Client: The target is tail completion protein gp17 from Alphaproteobacteria: MNSEQGAAGALVSALVTVLREVAGLSQVSDGIPLQAGDAAAVIEAGPETDWGFKGGEGAEVRVAILVTCGGETPARARLLVERTRAAVATIGPDLAGWTLVGLTMLRSRVVREAGPKWIAVVEYRARMMRATVLG

The starting design is a 90-residue minibinder: SKEIDKAADELFEVILKDIEKKLGKLSKKAKKKVKELKKQAKENLKKLKKSKDEKERGSIIFHLIRIFLELLRAIGVNPNKYRKYFEAVT

The two are predicted to dock like this:
Amino acid sequence: MNSEQGAAGALVSALVTVLREVAGLSQVSDGIPLQAGDAAAVIEAGPETDWGFKGGEGAEVRVAILVTCGGETPARARLLVERTRAAVATIGPDLAGWTLVGLTMLRSRVVREAGPKWIAVVEYRARMMRATVLG
Amino acid sequence: SKEIDKAADELFEVILKDIEKKLGKLSKKAKKKVKELKKQAKENLKKLKKSKDEKERGSIIFHLIRIFLELLRAIGVNPNKYRKYFEAVT
């Protein structure tokens, strides 16, 4: 498997890096962790499809960021989502062999889980081009 | 199709404005690079407007994106400044 050269792998690595700097997030993981902490972000790469054109390599990657935290209201989750989106906006353009050309938020919602737990799901569509002569 | 053509023109226009602001600080070599890339951008924008084949249009768009990225890097502007413009072209 060639995850280091894949668009999804490059995107997830960049997201992990920037999200670990988000104030208020105590844990950031690629995929569901073995032990979930409070105020955690989980990055799940979704479908990757060919966005390439003749003469170039391109990929479209869907990714979800799941933010969980405790609280009596969704206020904390909303704050963490705002910080997450701000951090995500800073990634790129160079992502380990790929260039991030587009990064569009598709949807964002916060829902209550059981008890005093909140889950926010923030979904993005990324469009990426393999870096060639620019690198 | 017409929306993408317009978006590409608008992205080029905002890049051109940044070029004007930065031009005096560029080396002679960088100025030559910018001039050549501007020429290539203009040529490919014209080709895009004449093209009717979706795969050909996609290749032209892909090439334009690389030219625009190279222009921004040549003048020291982070392409993330124009992310919404790039998104409109893709």
């Amino acid at each position: 498997m060639n995850s280091e050269q894949g668009a999804a792998g490059a995107l997830v690595s960049a997201l992990v890096t920037v999200l670990r700097e988000v104030a208020g997030l105590s844990q950031v993981s690629d995929g569901i962790p073995l032990q979930a902490g409070d105020a955690a972000a989980v990055i799940e790469a979704g479908p990757e499809t060919d966005w390439g054109f003749k003469g170039g390599e391109g990929a479209e990657v869907r990714v979800a960021i799941l933010v969980t935290c405790g609280g009596e209201t969704p206020a904390r989750a909303r704050l963490l989502v705002e910080r997450t989106r701000a951090a995500v906006a800073t990634i790129g353009p160079d992502l380990a062999g790929w260039t991030l050309v587009g990064l569009t938020m598709l949807r964002s919602r916060v829902v209550r889980e059981a008890g005093p737990k909140w889950i926010a799901v923030v979904e993005y569509r990324a469009r990426m081009m393999r870096a060639t002569v620019l690198g | 199709s017409k929306e993408i053509d317009k978006a590409a023109d608008e992205l080029f226009e905002v890049i051109l404005k940044d070029i004007e602001k930065k031009l005096g600080k560029l080396s002679k070599k960088a100025k030559k690079k910018v001039k050549e890339l501007k020429k290539q951008a203009k040529e490919n924008l014209k080709k895009l407007k004449k093209s009717k084949d979706e795969k050909e249009r996609g290749s032209i768009i892909f090439h334009l994106i690389r030219i625009f990225l190279e222009l921004l890097r040549a003048i020291g502007v982070n392409p993330n400044k124009y992310r919404k413009y790039f998104e409109a072209v893709t």

Where is the site?

Consultant: It spans target strands bearing V101, L103, R127 and M129, a loop with W51 and F53, and another running from I91 to D94. All structures and binding effects here are computed, not measured.

Client: The first trial is F62L, in binder helix 3. F62 rests against target W51, F53, G56, E57, G58 and M129.

Consultant: Predicted affinity decreases, and no reliable pose emerges. Leucine probably covers this patch of aromatics and glycines less well than a flat ring does.

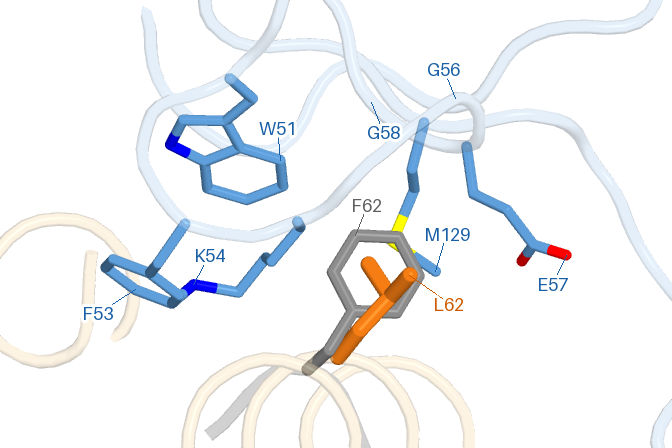
F62L, with the old side chain gray, the new one orange, and target residues including W51, F53 and M129 blue. Only one of the repeated predictions is pictured each time, with dashes for its possible hydrogen bonds; the text goes by what most predictions agree on, which may be fewer bonds.

Client: What about R73M, in the same helix? R73 forms a salt bridge with target D94 and touches L134.

Consultant: Predicted binding is essentially unchanged. Methionine keeps the contact with target L134 but loses the salt bridge, which therefore seems dispensable.

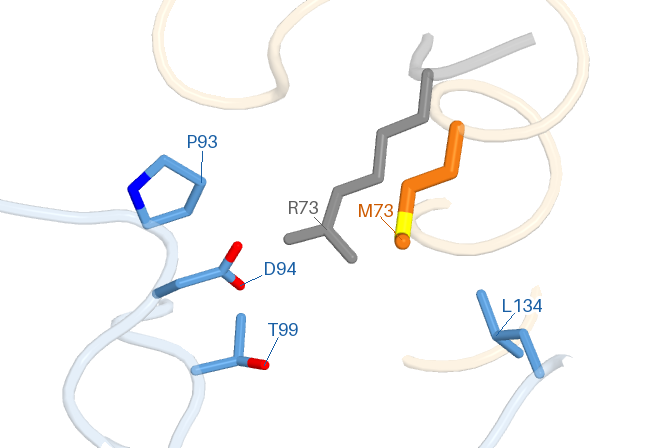
R73M beside target P93, D94, T99 and L134.

Client: And F62M, replacing the ring that lies against target W51, F53 and M129?

Consultant: The change is predicted to be neutral. Methionine meets target F53, E57 and M129, while binder R66 gains a salt bridge to target E57. That bridge and methionine's flexibility may offset the missing ring.

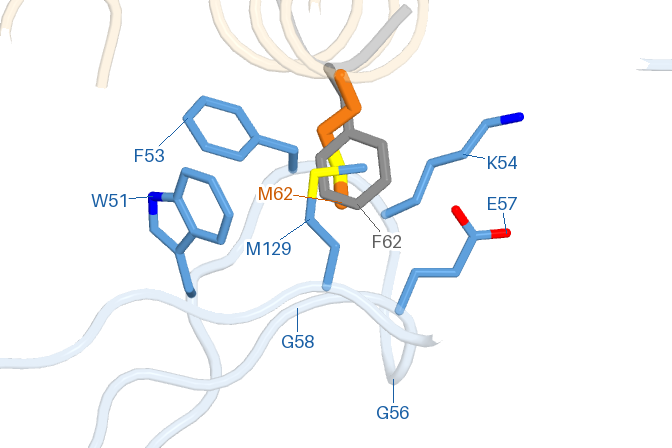
F62M among target residues including W51, F53, E57 and M129.

Client: R73E reverses the charge that pairs with target D94. What happens?

Consultant: This variant is predicted to bind worse. It adopts a different pose, with glutamate only grazing target P93. Since losing the bridge alone is tolerated, repulsion from target D94 is a plausible cause.

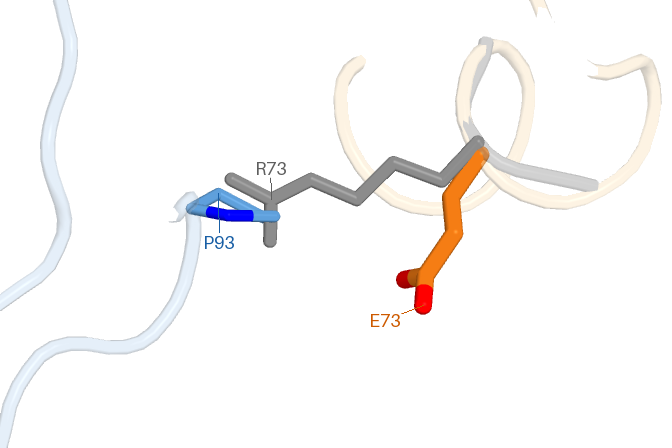
R73E near target P93, with the old binder overlaid on the new pose.

Client: Suppose R73F puts a ring where arginine meets target D94 and L134?

Consultant: Predicted affinity stays about level. The pose shifts and the ring settles on target P93. Binder F62 leaves target W51 and gains R130 and A131, while binder R66 pairs with target D94, so gains may balance losses.

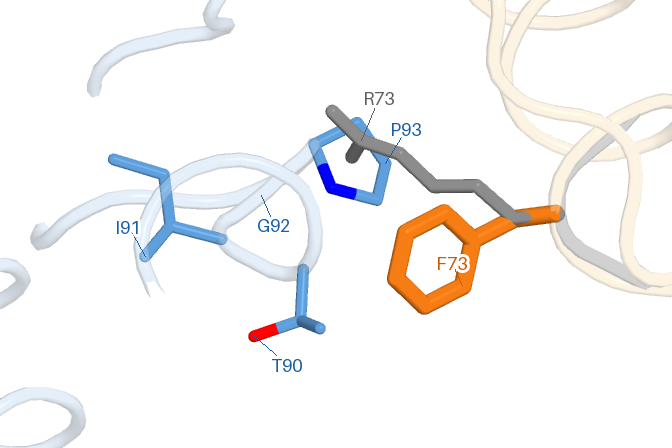
R73F by target T90 through P93, with the old binder overlaid on the new pose.

Client: Also in helix 3, R66 lies against target M129 and hydrogen-bonds to T132 and the R130 backbone. How does R66V fare?

Consultant: The predicted effect is strongly negative. The binder has no dependable placement, perhaps because valine is short and its side chain cannot form hydrogen bonds.

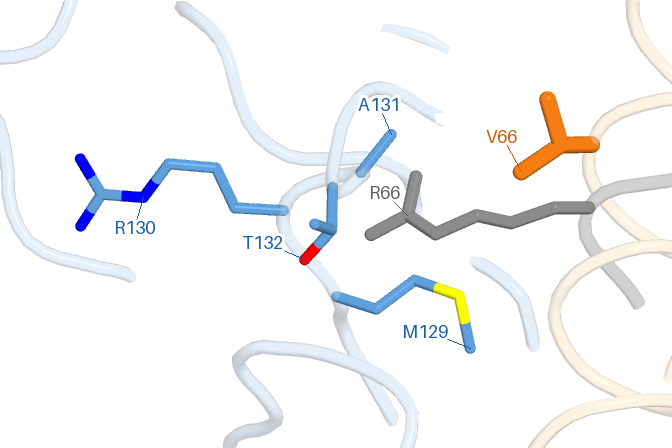
R66V with target M129, R130, A131 and T132.

Client: And R66H, in place of that arginine reaching target M129, R130 and T132?

Consultant: Predicted binding is reduced. Histidine merely brushes target T99 and M129, and binder F62 and F86 lose target W51 and V101, respectively. Polarity without arginine's reach appears insufficient.

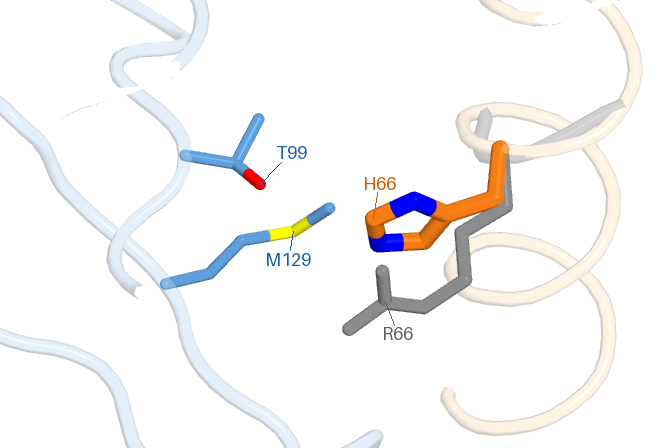
R66H near target T99 and M129, with the old binder overlaid on the new pose.

Client: S59, in helix 3, only skims target F53 and K54. What does S59W do?

Consultant: It is predicted to be deleterious. Tryptophan finds no lasting contact, the pose shifts, and binder F62 loses target W51 and G56. The ring may be too bulky beside this loop.

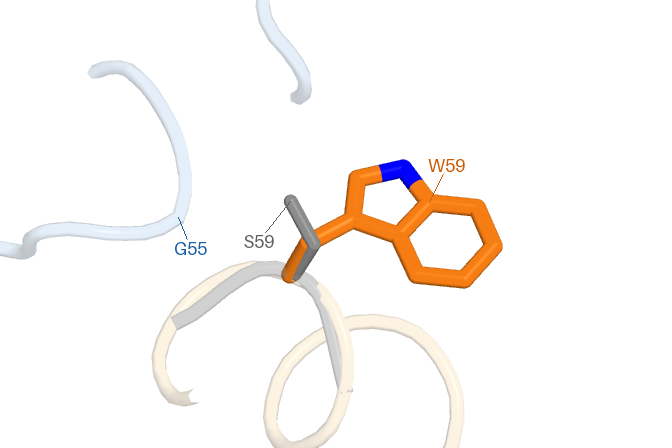
S59W near target G55, with the old binder overlaid on the new pose.

Client: What about S59E, at that same light contact with target F53 and K54?

Consultant: Predicted affinity increases, and this variant replaces the starting design as the current lead. Glutamate lies against both residues. Its length probably helps, and its charge may suit the target's lysine, although no salt bridge appears.

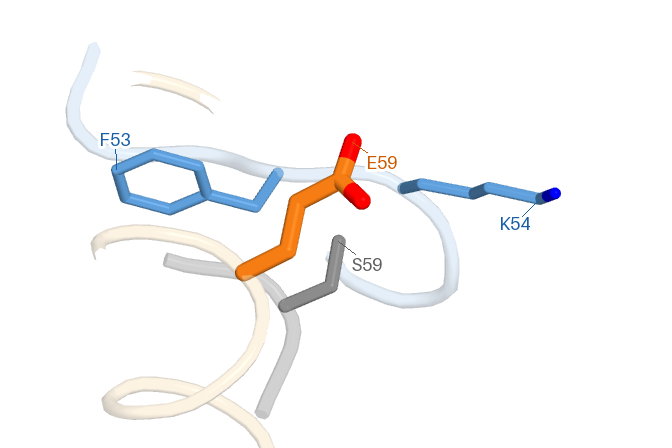
S59E beside target F53 and K54.

Client: In helix 4, E87 touches target G102 and hydrogen-bonds to the L103 backbone. How does E87W compare with the current lead?

Consultant: It is predicted to bind far worse. Tryptophan meets target W51 and R127 in a shifted pose, and binder E59 loses target F53 and K54. Accommodating the large ring seems to disturb the wider interface.

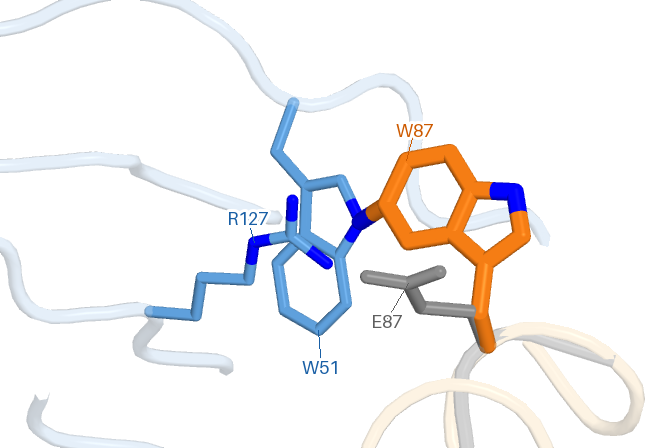
E87W with target W51 and R127, with the old binder overlaid on the new pose.

Client: What does F62L do with E59 present? Here F62 contacts target W51, F53, G56, G58 and M129.

Consultant: Predicted binding is greatly reduced. Again the pose is uncertain, suggesting that binder E59 cannot compensate for leucine's poorer fit.

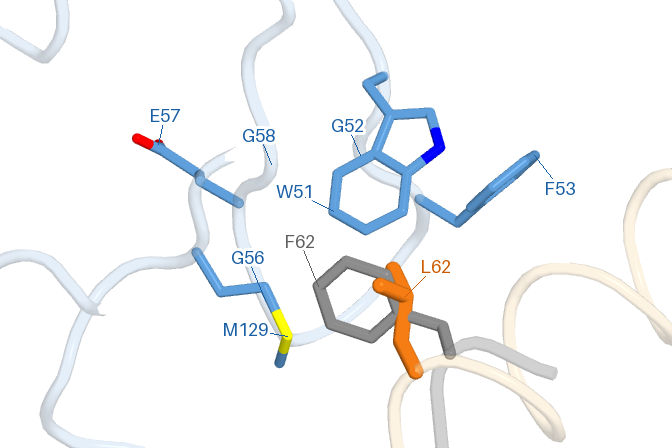
F62L among target residues including W51, G52, F53 and M129.

Client: And F62L+R83L? Besides that ring, it replaces a helix 4 arginine that hydrogen-bonds to the backbone of target A89 and I91.

Consultant: The pair is predicted to be strongly deleterious, with no trustworthy pose. F62L alone already does this, so the effect of R83L cannot be separated.

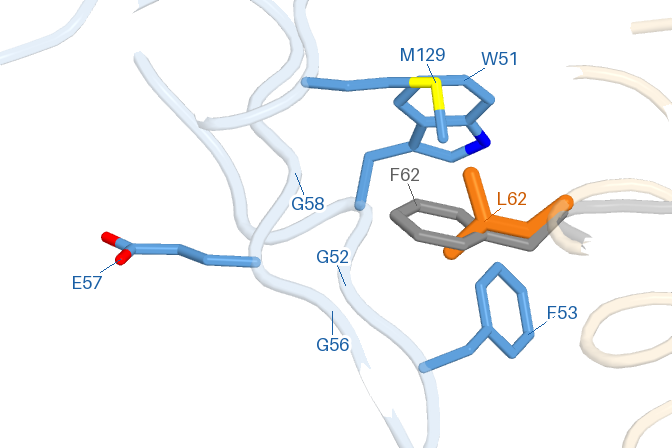
F62L near target W51, F53 and M129, with the variant overlaid on the earlier design's pose.

Client: E59Q removes the charge from the side chain against target F53 and K54. What follows?

Consultant: The predicted effect is negative. Glutamine holds no stable contact, and binder F62 and I65 lose target G56 and W51, respectively. As the size is similar, charge may help hold a longer side chain here.

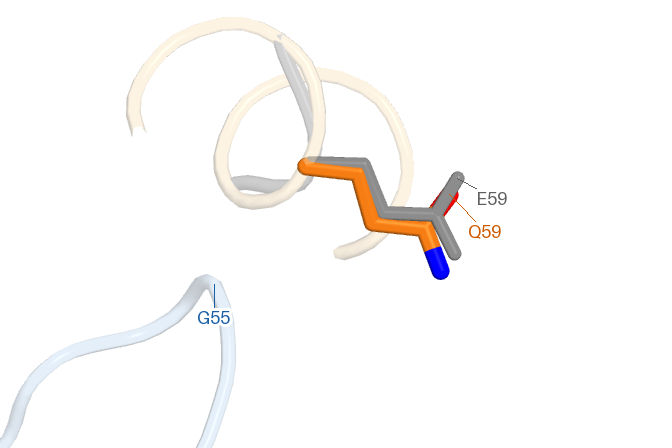
E59Q near target G55, with the old binder overlaid on the new pose.

Client: How about F62S, where the ring meets target W51, F53 and M129?

Consultant: Predicted affinity decreases sharply. Serine scarcely reaches target F53 and M129, and binder E59 and I65 lose target F53 and W51, respectively. New contacts from binder K55 and T90 apparently cannot replace so much nonpolar surface.

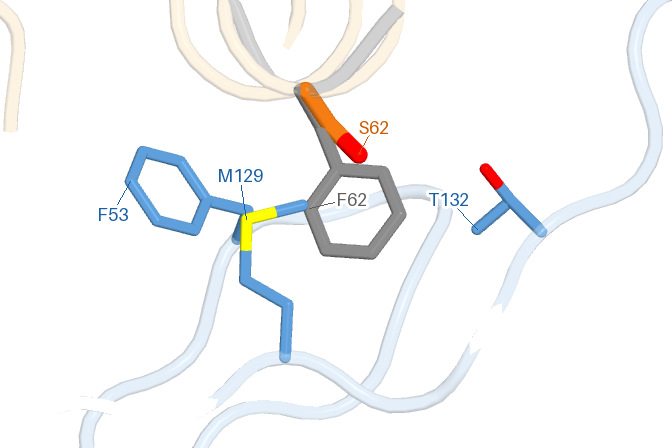
F62S with target F53, M129 and T132, with the old binder overlaid on the new pose.

Client: The binder's terminal T90 touches target W51, and its backbone hydrogen-bonds to target R127. What does T90Q bring?

Consultant: Predicted binding is improved, so T90Q joins S59E in the current lead. Glutamine lies along target W51 and R127 and hydrogen-bonds to the V101 backbone. The amide's reach probably outweighs binder E59 and F86 losing target K54 and V101.

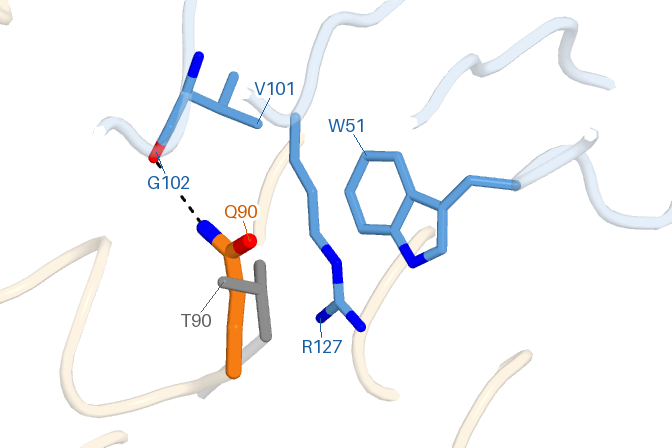
T90Q with target W51, V101, G102 and R127.

Client: What about L69V+P79L? L69 in helix 3 contacts target T99, and P79 in helix 4 contacts target P93.

Consultant: The pair is predicted to bind better, and both changes enter the current lead. V69 only grazes target T99 and V101, while L79 rests on target P93, now joined by binder N78. Better packing around that proline may contribute, but neither change is tested alone.

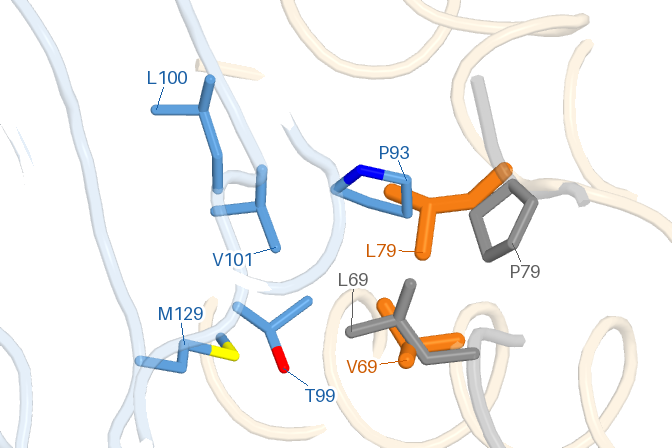
L69V+P79L with target P93, T99, L100, V101 and M129.

Client: E59 now touches just target F53. What if E59S restores the serine?

Consultant: The predicted effect is neutral, and the current lead keeps E59. Serine also touches target F53, while binder R66 gains a salt bridge to target E57 and a hydrogen bond to the R130 backbone. Glutamate's earlier advantage seems to depend on its surroundings.

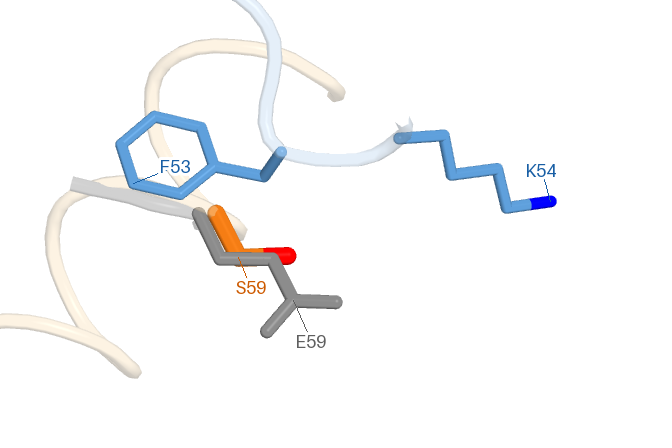
E59S beside target F53 and K54.

Client: And E87L? E87 now sits against target G102 and L103, still bonded to the L103 backbone.

Consultant: Predicted affinity is about the same, so E87 stays. Leucine retains target G102 without the hydrogen bond, and binder R66 again gains target E57 and R130. The lost bond may be dispensable or compensated.

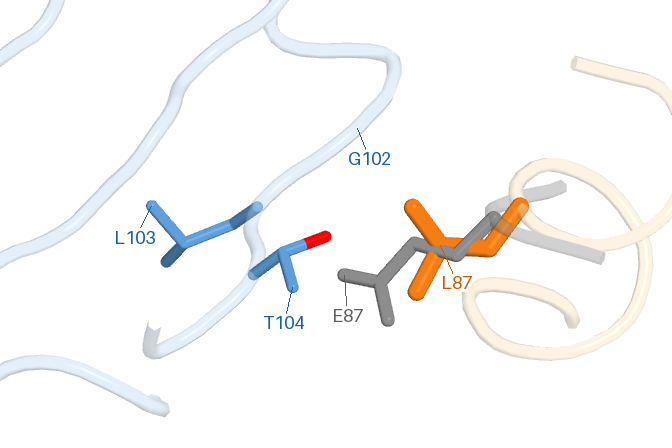
E87L beside target G102, L103 and T104.

Client: Which design is best overall?

Consultant: The one carrying S59E+L69V+P79L+T90Q. It is predicted to bind far better than the start, with a confidently modelled interface.

Its sequence is: SKEIDKAADELFEVILKDIEKKLGKLSKKAKKKVKELKKQAKENLKKLKKSKDEKERGEIIFHLIRIFVELLRAIGVNLNKYRKYFEAVQ

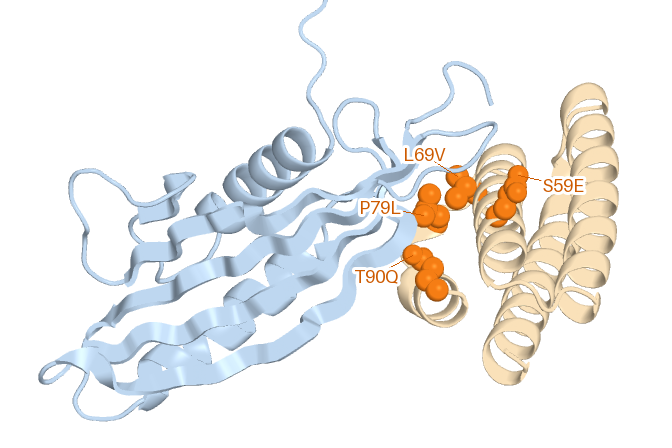
The final complex, with the target pale blue, the binder pale orange and the changed side chains as orange spheres.

Client: What does this target want from a binder?

Consultant: The predictions favor a nonpolar center, with binder F62 against target W51, F53 and M129, and binder I65 against target W51, V101 and M129. Methionine is tolerated at 62, whereas leucine and serine are disfavored.

Around that center, they favor polar side chains long enough to reach the target's backbone. Arginine at binder 66 is preferred to valine or histidine, although its partner varies and ends up being target G55. Glutamine at binder 90 reaches target V101. Binder N80 and R83 bond to the backbone around target I91, but their individual contributions are untested. Binder V69 and L79 are favored as a pair, with L79 on target P93.

Other binder positions allow some choice: glutamate or, in the final setting, serine at 59; arginine, methionine or phenylalanine at 73; and glutamate or leucine at 87. The predictions argue against tryptophan at 59 or 87, glutamine at 59, and glutamate at 73, near target D94.